# Redesigning a minibinder against head decoration protein

The target is head decoration protein: MSAPYVEMIAGTEQLVSTMGIYVSGKGVVEPLTPLMQDATTGALLLWDGEKPGQAVYLSALTVDTALRTVAQVYKCGVFNIDAVKWPESVTTQVAKIGAFVGSGISVQPLSY

The starting minibinder is: GLPLMSEREFQRKLRDAFYYLHRIMFDPDATAEDVRQFRIILRQLREQRPNDPYVIMYEEQIPYLPQ

This is the structural model for those sequences.
């Protein structure tokens, strides 16, 4: 897995970021973590891995949600499926691809 | 200090900084050179506008970067 992701994304640039609002006090979010919306507030949480089609964004930055709730997220783009920080319960390619169905994000393996 | 940046130049450097940050975080082949470039650009931005929300947000990433 030696191909640079930055170079692949830059070639057909569909990467779009925006400012996302996290639910406060939900721990530290690592970059490239699938995010879903809280059903009550619409604010961002880590995708729990339970249902396909509920991941709406990827985190772009490390965020300690106890300290800061507004940060850049990716809303569109094609990302390396192996670079994403999937919940431990999500182990299959089908589940990972299905996470973002309906969003501006898709994931795929790097081409050889 | 440094000469004042135009608004266009400031916004370009913000995009460049985020682009290097993206490479550092997501490319397994990213190197110390990518970190160095991010820090250089971020320093230039900080010197121009230390209270800009994006500058502050990017500086919060520094403890999480590889050495």
């Amino acid at each position: 897995m030696s191909a640079p992701y930055v170079e692949m994304i830059a070639g057909t640039e569909q990467l779009v970021s925006t400012m996302g609002i996290y639910v406060s006090g939900k721990g530290v979010v690592e970059p490239l973590t699938p995010l879903m919306q809280d059903a009550t507030t619409g604010a961002l949480l880590l995708w729990d891995g339970e249902k396909p089609g509920q991941a709406v964004y990827l985190s772009a930055l490390t965020v300690d949600t106890a300290l800061r709730t507004v940060a850049q997220v990716y809303k569109c783009g094609v990302f390396n499926i192996d670079a994403v920080k999937w919940p431990e319960s999500v182990t299959t390619q089908v589940a990972k691809i299905g996470a973002f169905v309906g969003s501006g994000i898709s994931v795929q393996p790097l081409s050889y | 200090g440094l000469p004042l940046m135009s608004e266009r130049e400031f916004q370009r450097k913000l995009r460049d900084a985020f682009y290097y940050l993206h490479r550092i975080m997501f490319d397994p082949d990213a190197t110390a050179e990518d970190v160095r470039q991010f820090r250089i650009i971020l320093r230039q931005l900080r010197e121009q506008r230390p209270n800009d929300p994006y500058v502050i947000m990017y500086e919060e990433q520094i403890p999480y970067l590889p050495q």

All structures and binding effects described here are computed predictions, not experimental measurements.

## 1. Variant M25L

Where M25L is made, the binder's predicted affinity slips. The replacement puts a branched leucine in place of a flexible methionine in helix 1. Neither design can be placed reliably on the target, so contacts cannot explain the difference. The starting design remains the incumbent.

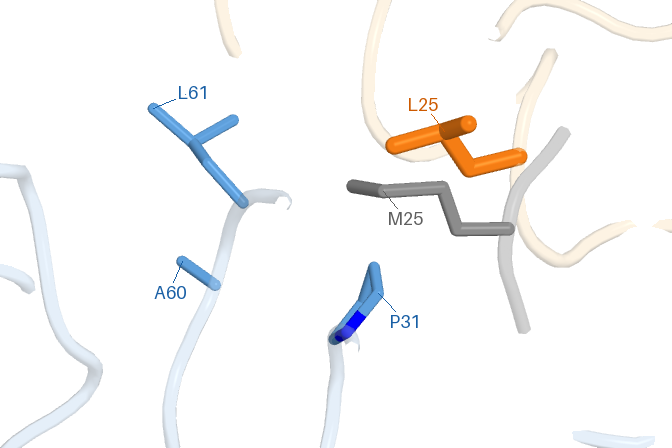
M25L with target Pro31, Ala60 and Leu61, showing the old side chain in gray, the new one in orange and target residues in blue. Throughout, dashed lines are the polar contacts of just the one model drawn; the text counts only contacts that most of the models share.

## 2. Variant D27T, M57N

Computed against the incumbent, D27T with M57N is positive for binding. The binder now takes up a definite position. Its Asn57, in helix 3, rests against target Leu61 and Ala71 and hydrogen-bonds to the backbone of target Val70 and Gln72, while its loop residue Thr27 makes no lasting contact. An amide can pair with exposed backbone in ways methionine cannot, although neither replacement is tested alone. Both carry forward.

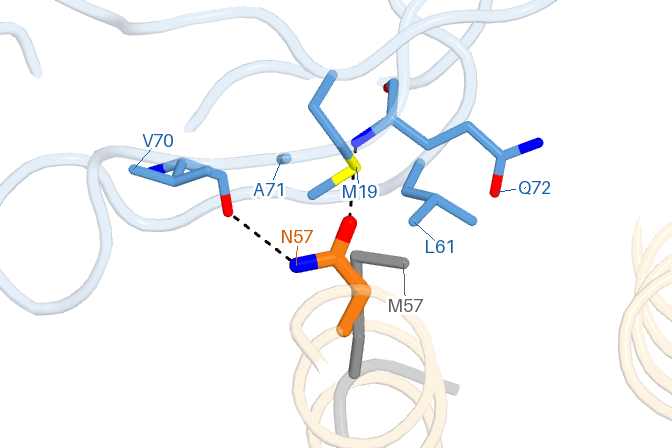
M57N with target Met19, Leu61, Val70, Ala71 and Gln72.

## 3. Variant Q61H

With Q61H, the binder is predicted to hold the target less tightly. In helix 3, binder Gln61 lies against target Leu61 and hydrogen-bonds to the backbone of target Thr62. With histidine, the binder's placement becomes uncertain, perhaps because a rigid ring cannot reproduce the amide's bonding geometry. The incumbent keeps Gln61.

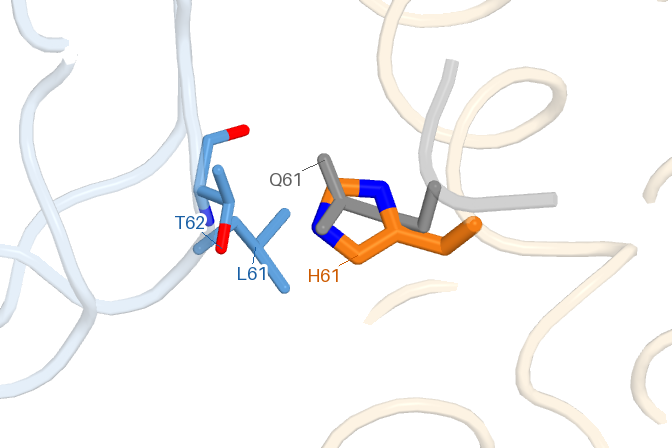
Q61H with target Leu61 and Thr62.

## 4. Variant Q61L

Given Q61L, the variant is expected to fall far short of the incumbent in binding. Again, no dependable arrangement emerges. Leucine might suit the nonpolar target Leu61, but its side chain cannot hydrogen-bond to the neighboring Thr62 backbone. This suggests that hydrophobic contact alone is insufficient here. The replacement is dropped.

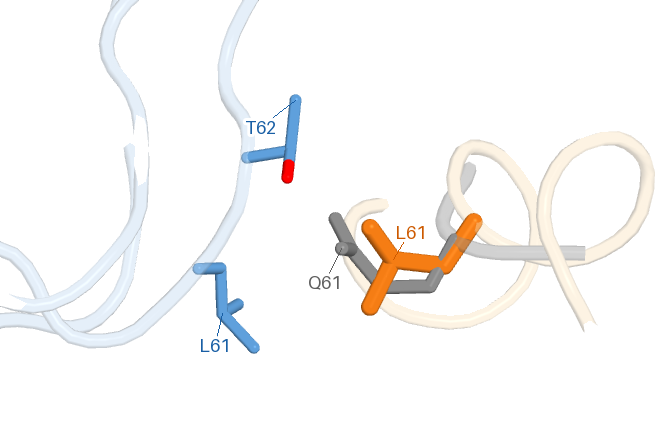
Q61L laid onto the earlier design's pose, with target Leu61 and Thr62.

## 5. Variant Y54F

Where Y54F is made, modelled affinity declines. Binder Tyr54, in helix 3, touches target Met19 and Gln72. Phenylalanine keeps these contacts and adds target Val70 and Ala71, and binder Phe18, Leu21 and Pro53 also gain contacts. However, binder Asn57 loses its hydrogen bonds to the target backbone. Removing a hydroxyl may thus disturb polar pairing nearby, at a cost that extra packing does not repay. Tyr54 stays.

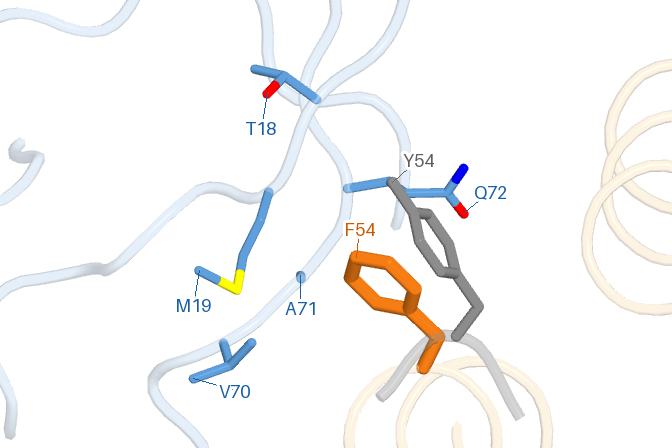
Y54F with target Thr18, Met19, Val70, Ala71 and Gln72.

## 6. Variant E60D

Compared with the incumbent, E60D has a positive computed effect on binding. Binder Glu60, in helix 3, both leans on target Arg68 and forms a salt bridge with it; the shorter aspartate keeps just the bridge. Binder Ile56 now meets Arg68 and binder Leu21 reaches target Leu61, although binder Tyr58 loses its hydrogen bond to target Gln72. A shorter acid may preserve the charge pairing while letting its neighbors approach. E60D carries forward.

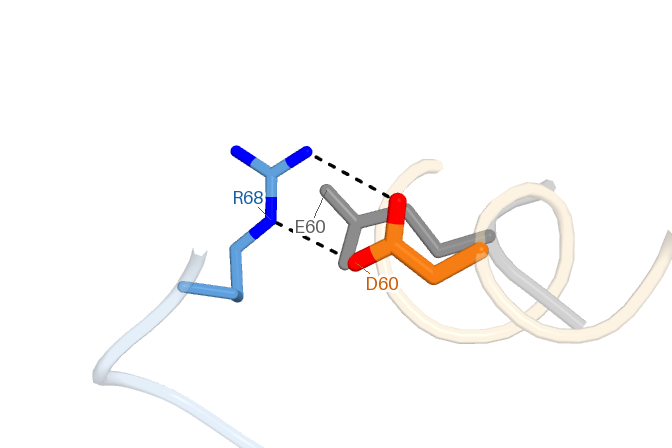
E60D with target Arg68.

## 7. Variant N57F

With N57F, the modelled binder appears to bind far less tightly. The incumbent's Asn57 fits against target Leu61 and Ala71 and hydrogen-bonds to the backbone of target Gln72. The variant has no well-defined binding position. A phenyl ring cannot supply that bond and is probably too bulky for the space. Asn57 is retained.

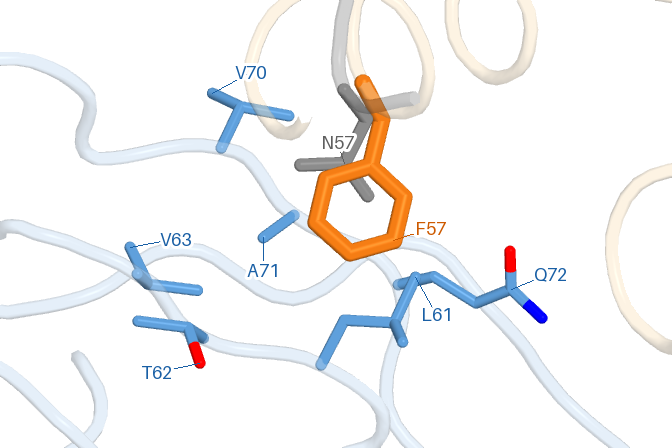
N57F with target Leu61, Thr62, Val63, Val70, Ala71 and Gln72.

## 8. Variant N57A, Y58R

Given N57A and Y58R, the variant is expected to bind much more weakly than the incumbent. Binder Ala57 retains only the contact with target Ala71. Beside it in helix 3, Arg58 hydrogen-bonds to target Gln72 but gives up tyrosine's contact with target Leu61, which binder Leu21 also leaves. Uncovering that hydrophobic residue and losing a backbone bond could both contribute, but the replacements' effects cannot be separated. Neither is kept.

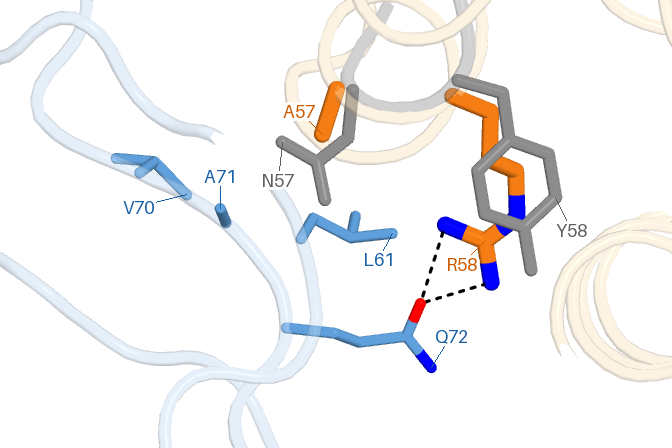
N57A and Y58R with target Leu61, Val70, Ala71 and Gln72.

## 9. Variant F26I, Y54L, Y64V

Where F26I, Y54L and Y64V are made together, predicted affinity drops steeply. In the incumbent, Phe26 of helix 1 covers target Met8, Pro31 and Leu32. In helix 3, Tyr54 meets target Met19 and Gln72, and Tyr64 meets target Thr62. With smaller aliphatic side chains, the binder no longer docks reliably. Broad aromatic surfaces seem useful, though no single replacement can be blamed. The incumbent stands.

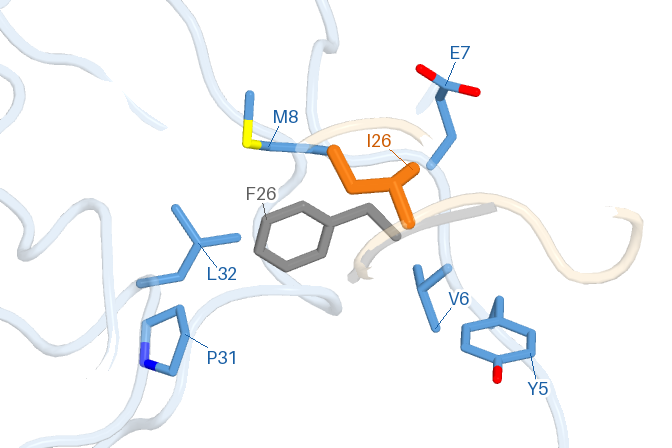
F26I laid onto the earlier design's pose, with target Tyr5, Val6, Glu7, Met8, Pro31 and Leu32.

## 10. Variant I56L

The computed comparison of I56L with the incumbent is positive for binding. Either side chain at this helix 3 position lies against target Arg68. Elsewhere, binder Phe18 gains target Ser17 and Ala60, and binder Pro53 gains target Val70, while binder Asn57 loses its contact with target Leu61 and its bond to the Gln72 backbone. Leucine branches farther from the backbone and generally suits helices better, which may help the binder settle. I56L carries forward.

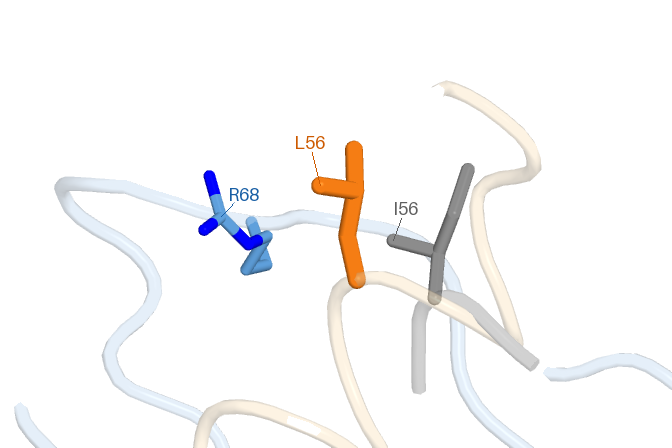
I56L with target Arg68.

## 11. Variant Y54I

With Y54I, the binder is predicted to grip the target less tightly. Binder Tyr54 now spans target Met19, Val70, Ala71 and Gln72, whereas isoleucine reaches only Val70 and Ala71. Binder Tyr58 also loses the packing and hydrogen bond it makes with target Gln72 in this incumbent. Taken with Y54F, this suggests that both the ring and its hydroxyl matter. Tyr54 stays.

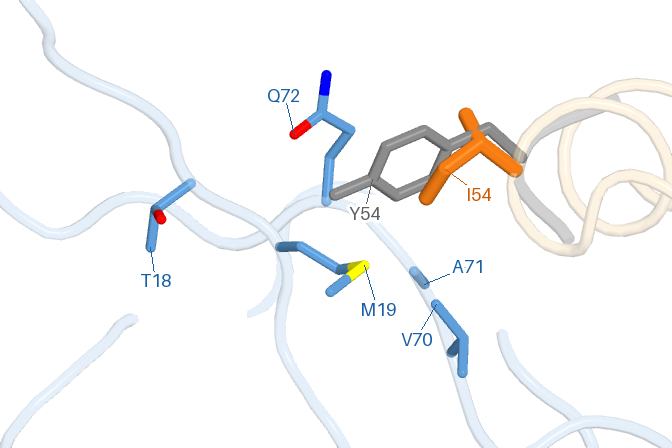
Y54I with target Thr18, Met19, Val70, Ala71 and Gln72.

## 12. Variant H22V, I24V, Q61N

Given H22V, I24V and Q61N, the variant is expected to surpass the incumbent in binding. Binder Asn61 preserves glutamine's interactions and adds packing against target Thr62. In helix 1, Val22 still meets target Met8 but lacks histidine's hydrogen bond to target Tyr74, and position 24 has no persistent contact before or after. Binder Met25 and Phe26 lose some packing. A closer fit of the shorter amide is plausible, but the gain belongs to the whole set, which carries forward.

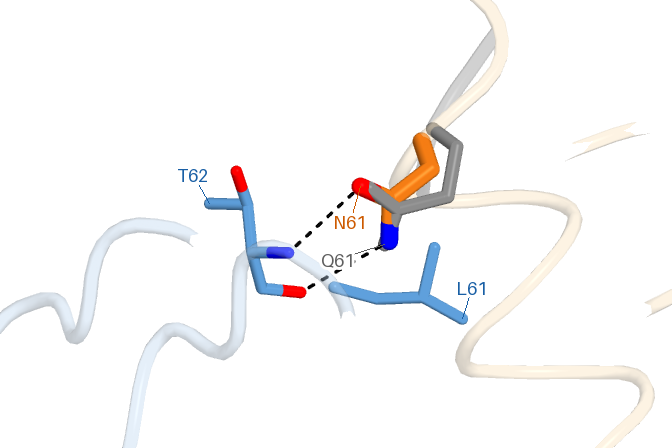
Q61N with target Leu61 and Thr62.

## 13. Variant P53F

Where P53F is made, computed affinity slips. Proline and phenylalanine both touch target Val70, so the contacts do not explain the loss. Proline's constrained backbone may help shape this early part of helix 3. The incumbent keeps Pro53.

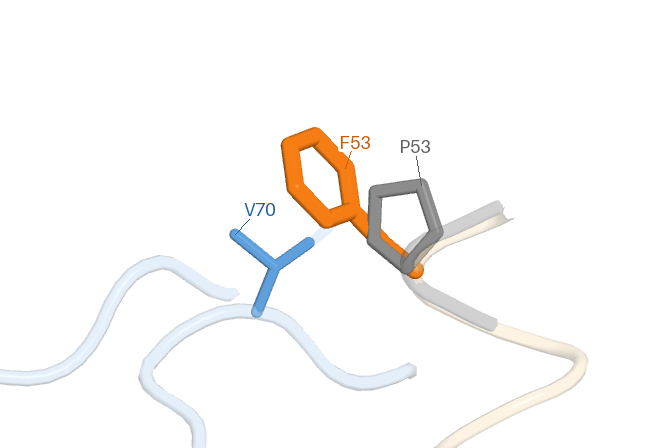
P53F with target Val70.

## 14. Variant V22I, T27S, L56I

Computed against the incumbent, the combination of V22I, T27S and L56I is negative for binding. Binder Val22 rests on target Met8, whereas the larger isoleucine only grazes it and nearby residues. Binder Ser27, like threonine, just brushes target Tyr5. Binder Ile56 still meets target Arg68, but binder Asp60 loses the packing it had regained there. Binder Asn57 recovers its earlier interactions with target Leu61 and Gln72. Undoing the favorable I56L may contribute to the loss, though it is not isolated here. None is kept.

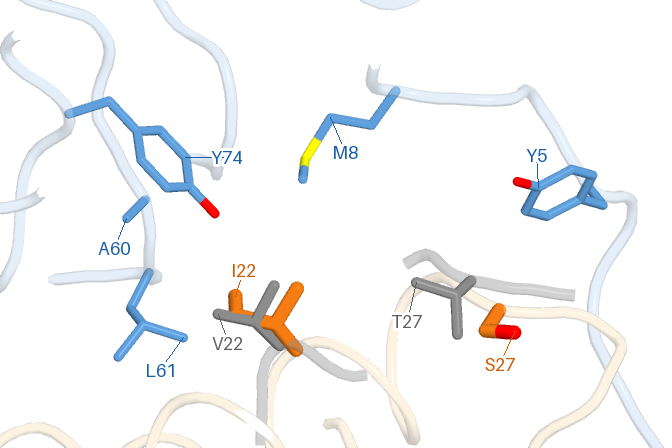
V22I and T27S with target Tyr5, Met8, Ala60, Leu61 and Tyr74.

## 15. Variant N57Q

With N57Q, the modelled binder appears to bind much less tightly. The incumbent's Asn57 now hydrogen-bonds to the backbone of target Thr62 and touches target Ala71. Glutamine bonds to target Gln72 instead and packs more widely, but the whole binder shifts. Its Pro53, Tyr54 and Tyr58 lose packing against target Val70, Ala71 and Gln72, respectively. One extra methylene seems to gain local contacts at its neighbors' expense. Asn57 stays.

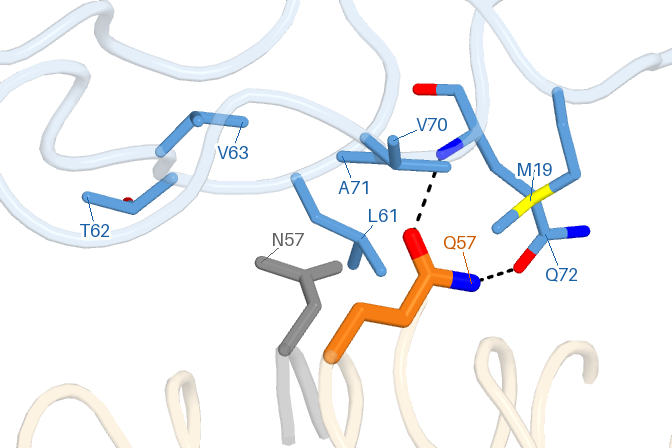
N57Q with target Met19, Leu61, Thr62, Val63, Val70, Ala71 and Gln72.

## 16. Variant M25L, T27N

Given M25L and T27N, the variant is expected to bind more strongly than the incumbent. Binder Met25 skims target Tyr5 and Leu61, while leucine skims only Leu61. Binder position 27 remains at the fringe of Tyr5. Such faint contacts do not explain the gain. M25L alone is unfavorable in the starting design, so either its effect depends on context or T27N outweighs it. Both carry forward.

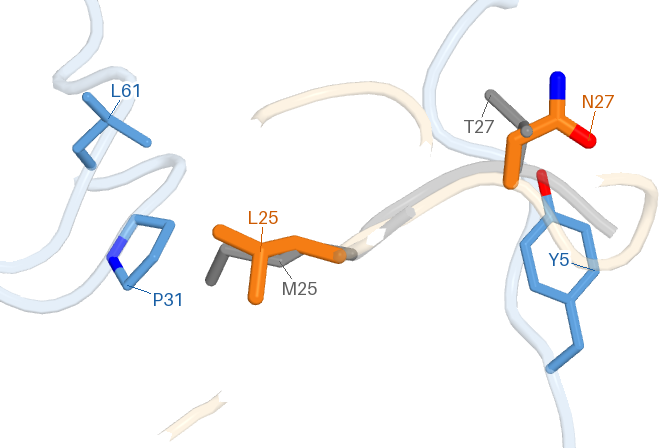
M25L and T27N with target Tyr5, Pro31 and Leu61.

## 17. Variant L25M, N57A, Y58R

Where L25M, N57A and Y58R are made, predicted affinity falls sharply. The binder can no longer be placed with confidence. In the incumbent, Leu25 is peripheral, but Asn57 bonds to the backbone of target Thr62, and Tyr58 lies across target Leu61 and Gln72, hydrogen-bonding to the latter. The similar result in variant 8 points toward the N57A and Y58R pair, without excluding an effect of L25M. The incumbent stands.

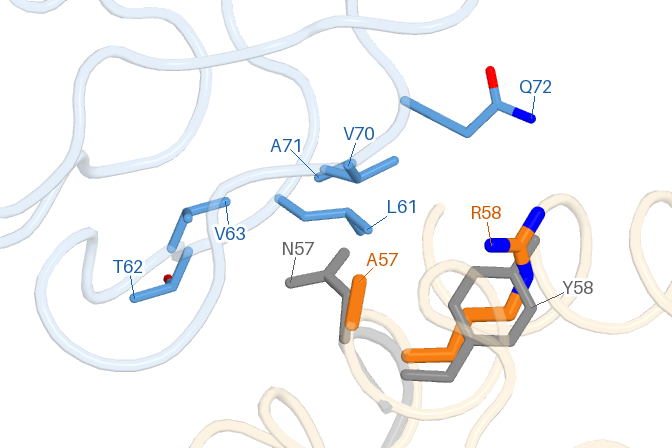
N57A and Y58R with target Leu61, Thr62, Val63, Val70, Ala71 and Gln72.

## The final design

Variant 16 is the best overall, with a confidently modelled interface and far better predicted binding than the start. It differs from the starting design by H22V, I24V, M25L, D27N, I56L, M57N, E60D and Q61N.

Its sequence is: GLPLMSEREFQRKLRDAFYYLVRVLFNPDATAEDVRQFRIILRQLREQRPNDPYVLNYEDNIPYLPQ

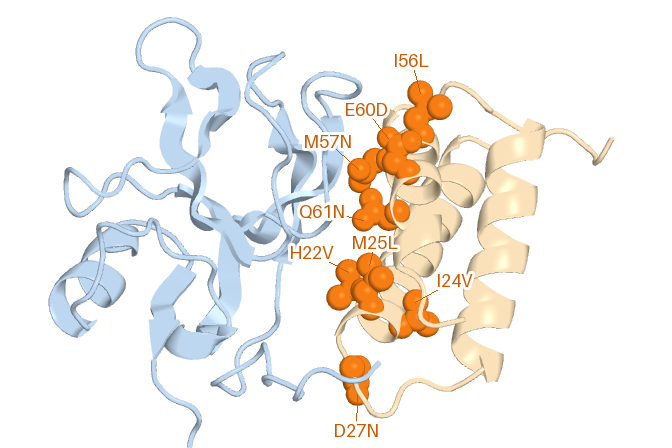
The final complex, with the target in pale blue, the binder in pale orange and side chains that differ from the start as orange spheres.

## What this target wants from a binder

The predictions favor a helix 3 that presents short polar side chains to the target's loop. Binder Asn57 and Asn61 both hydrogen-bond to the backbone of target Thr62. Binder Asp60 forms a salt bridge with target Arg68 and is preferred to glutamate, while leucine is preferred to isoleucine at binder position 56, against the same arginine.

Around these, the predictions favor rings and hydrophobic side chains. Binder Tyr54 covers target Met19 and the strand from Val70 to Gln72, and binder Tyr58 links target Leu61 and Gln72. Binder Pro53 and Tyr64 meet target Val70 and Thr62, respectively. From helix 1, Phe18 and Leu21 help cover target Leu61, while Phe26 and the loop residue Pro28 engage the patch around target Tyr5 and Pro31. The individual worth of these last four is untested.

The predictions disfavor lengthening Asn57 or making it aromatic, exchanging the amide at binder position 61 for histidine or leucine, removing the hydroxyl or ring of Tyr54, and putting phenylalanine in place of Pro53. They also disfavor pairing N57A with Y58R and stripping several aromatic side chains at once. Extra contacts at one position are no guarantee of better predicted binding, especially when neighboring residues lose theirs.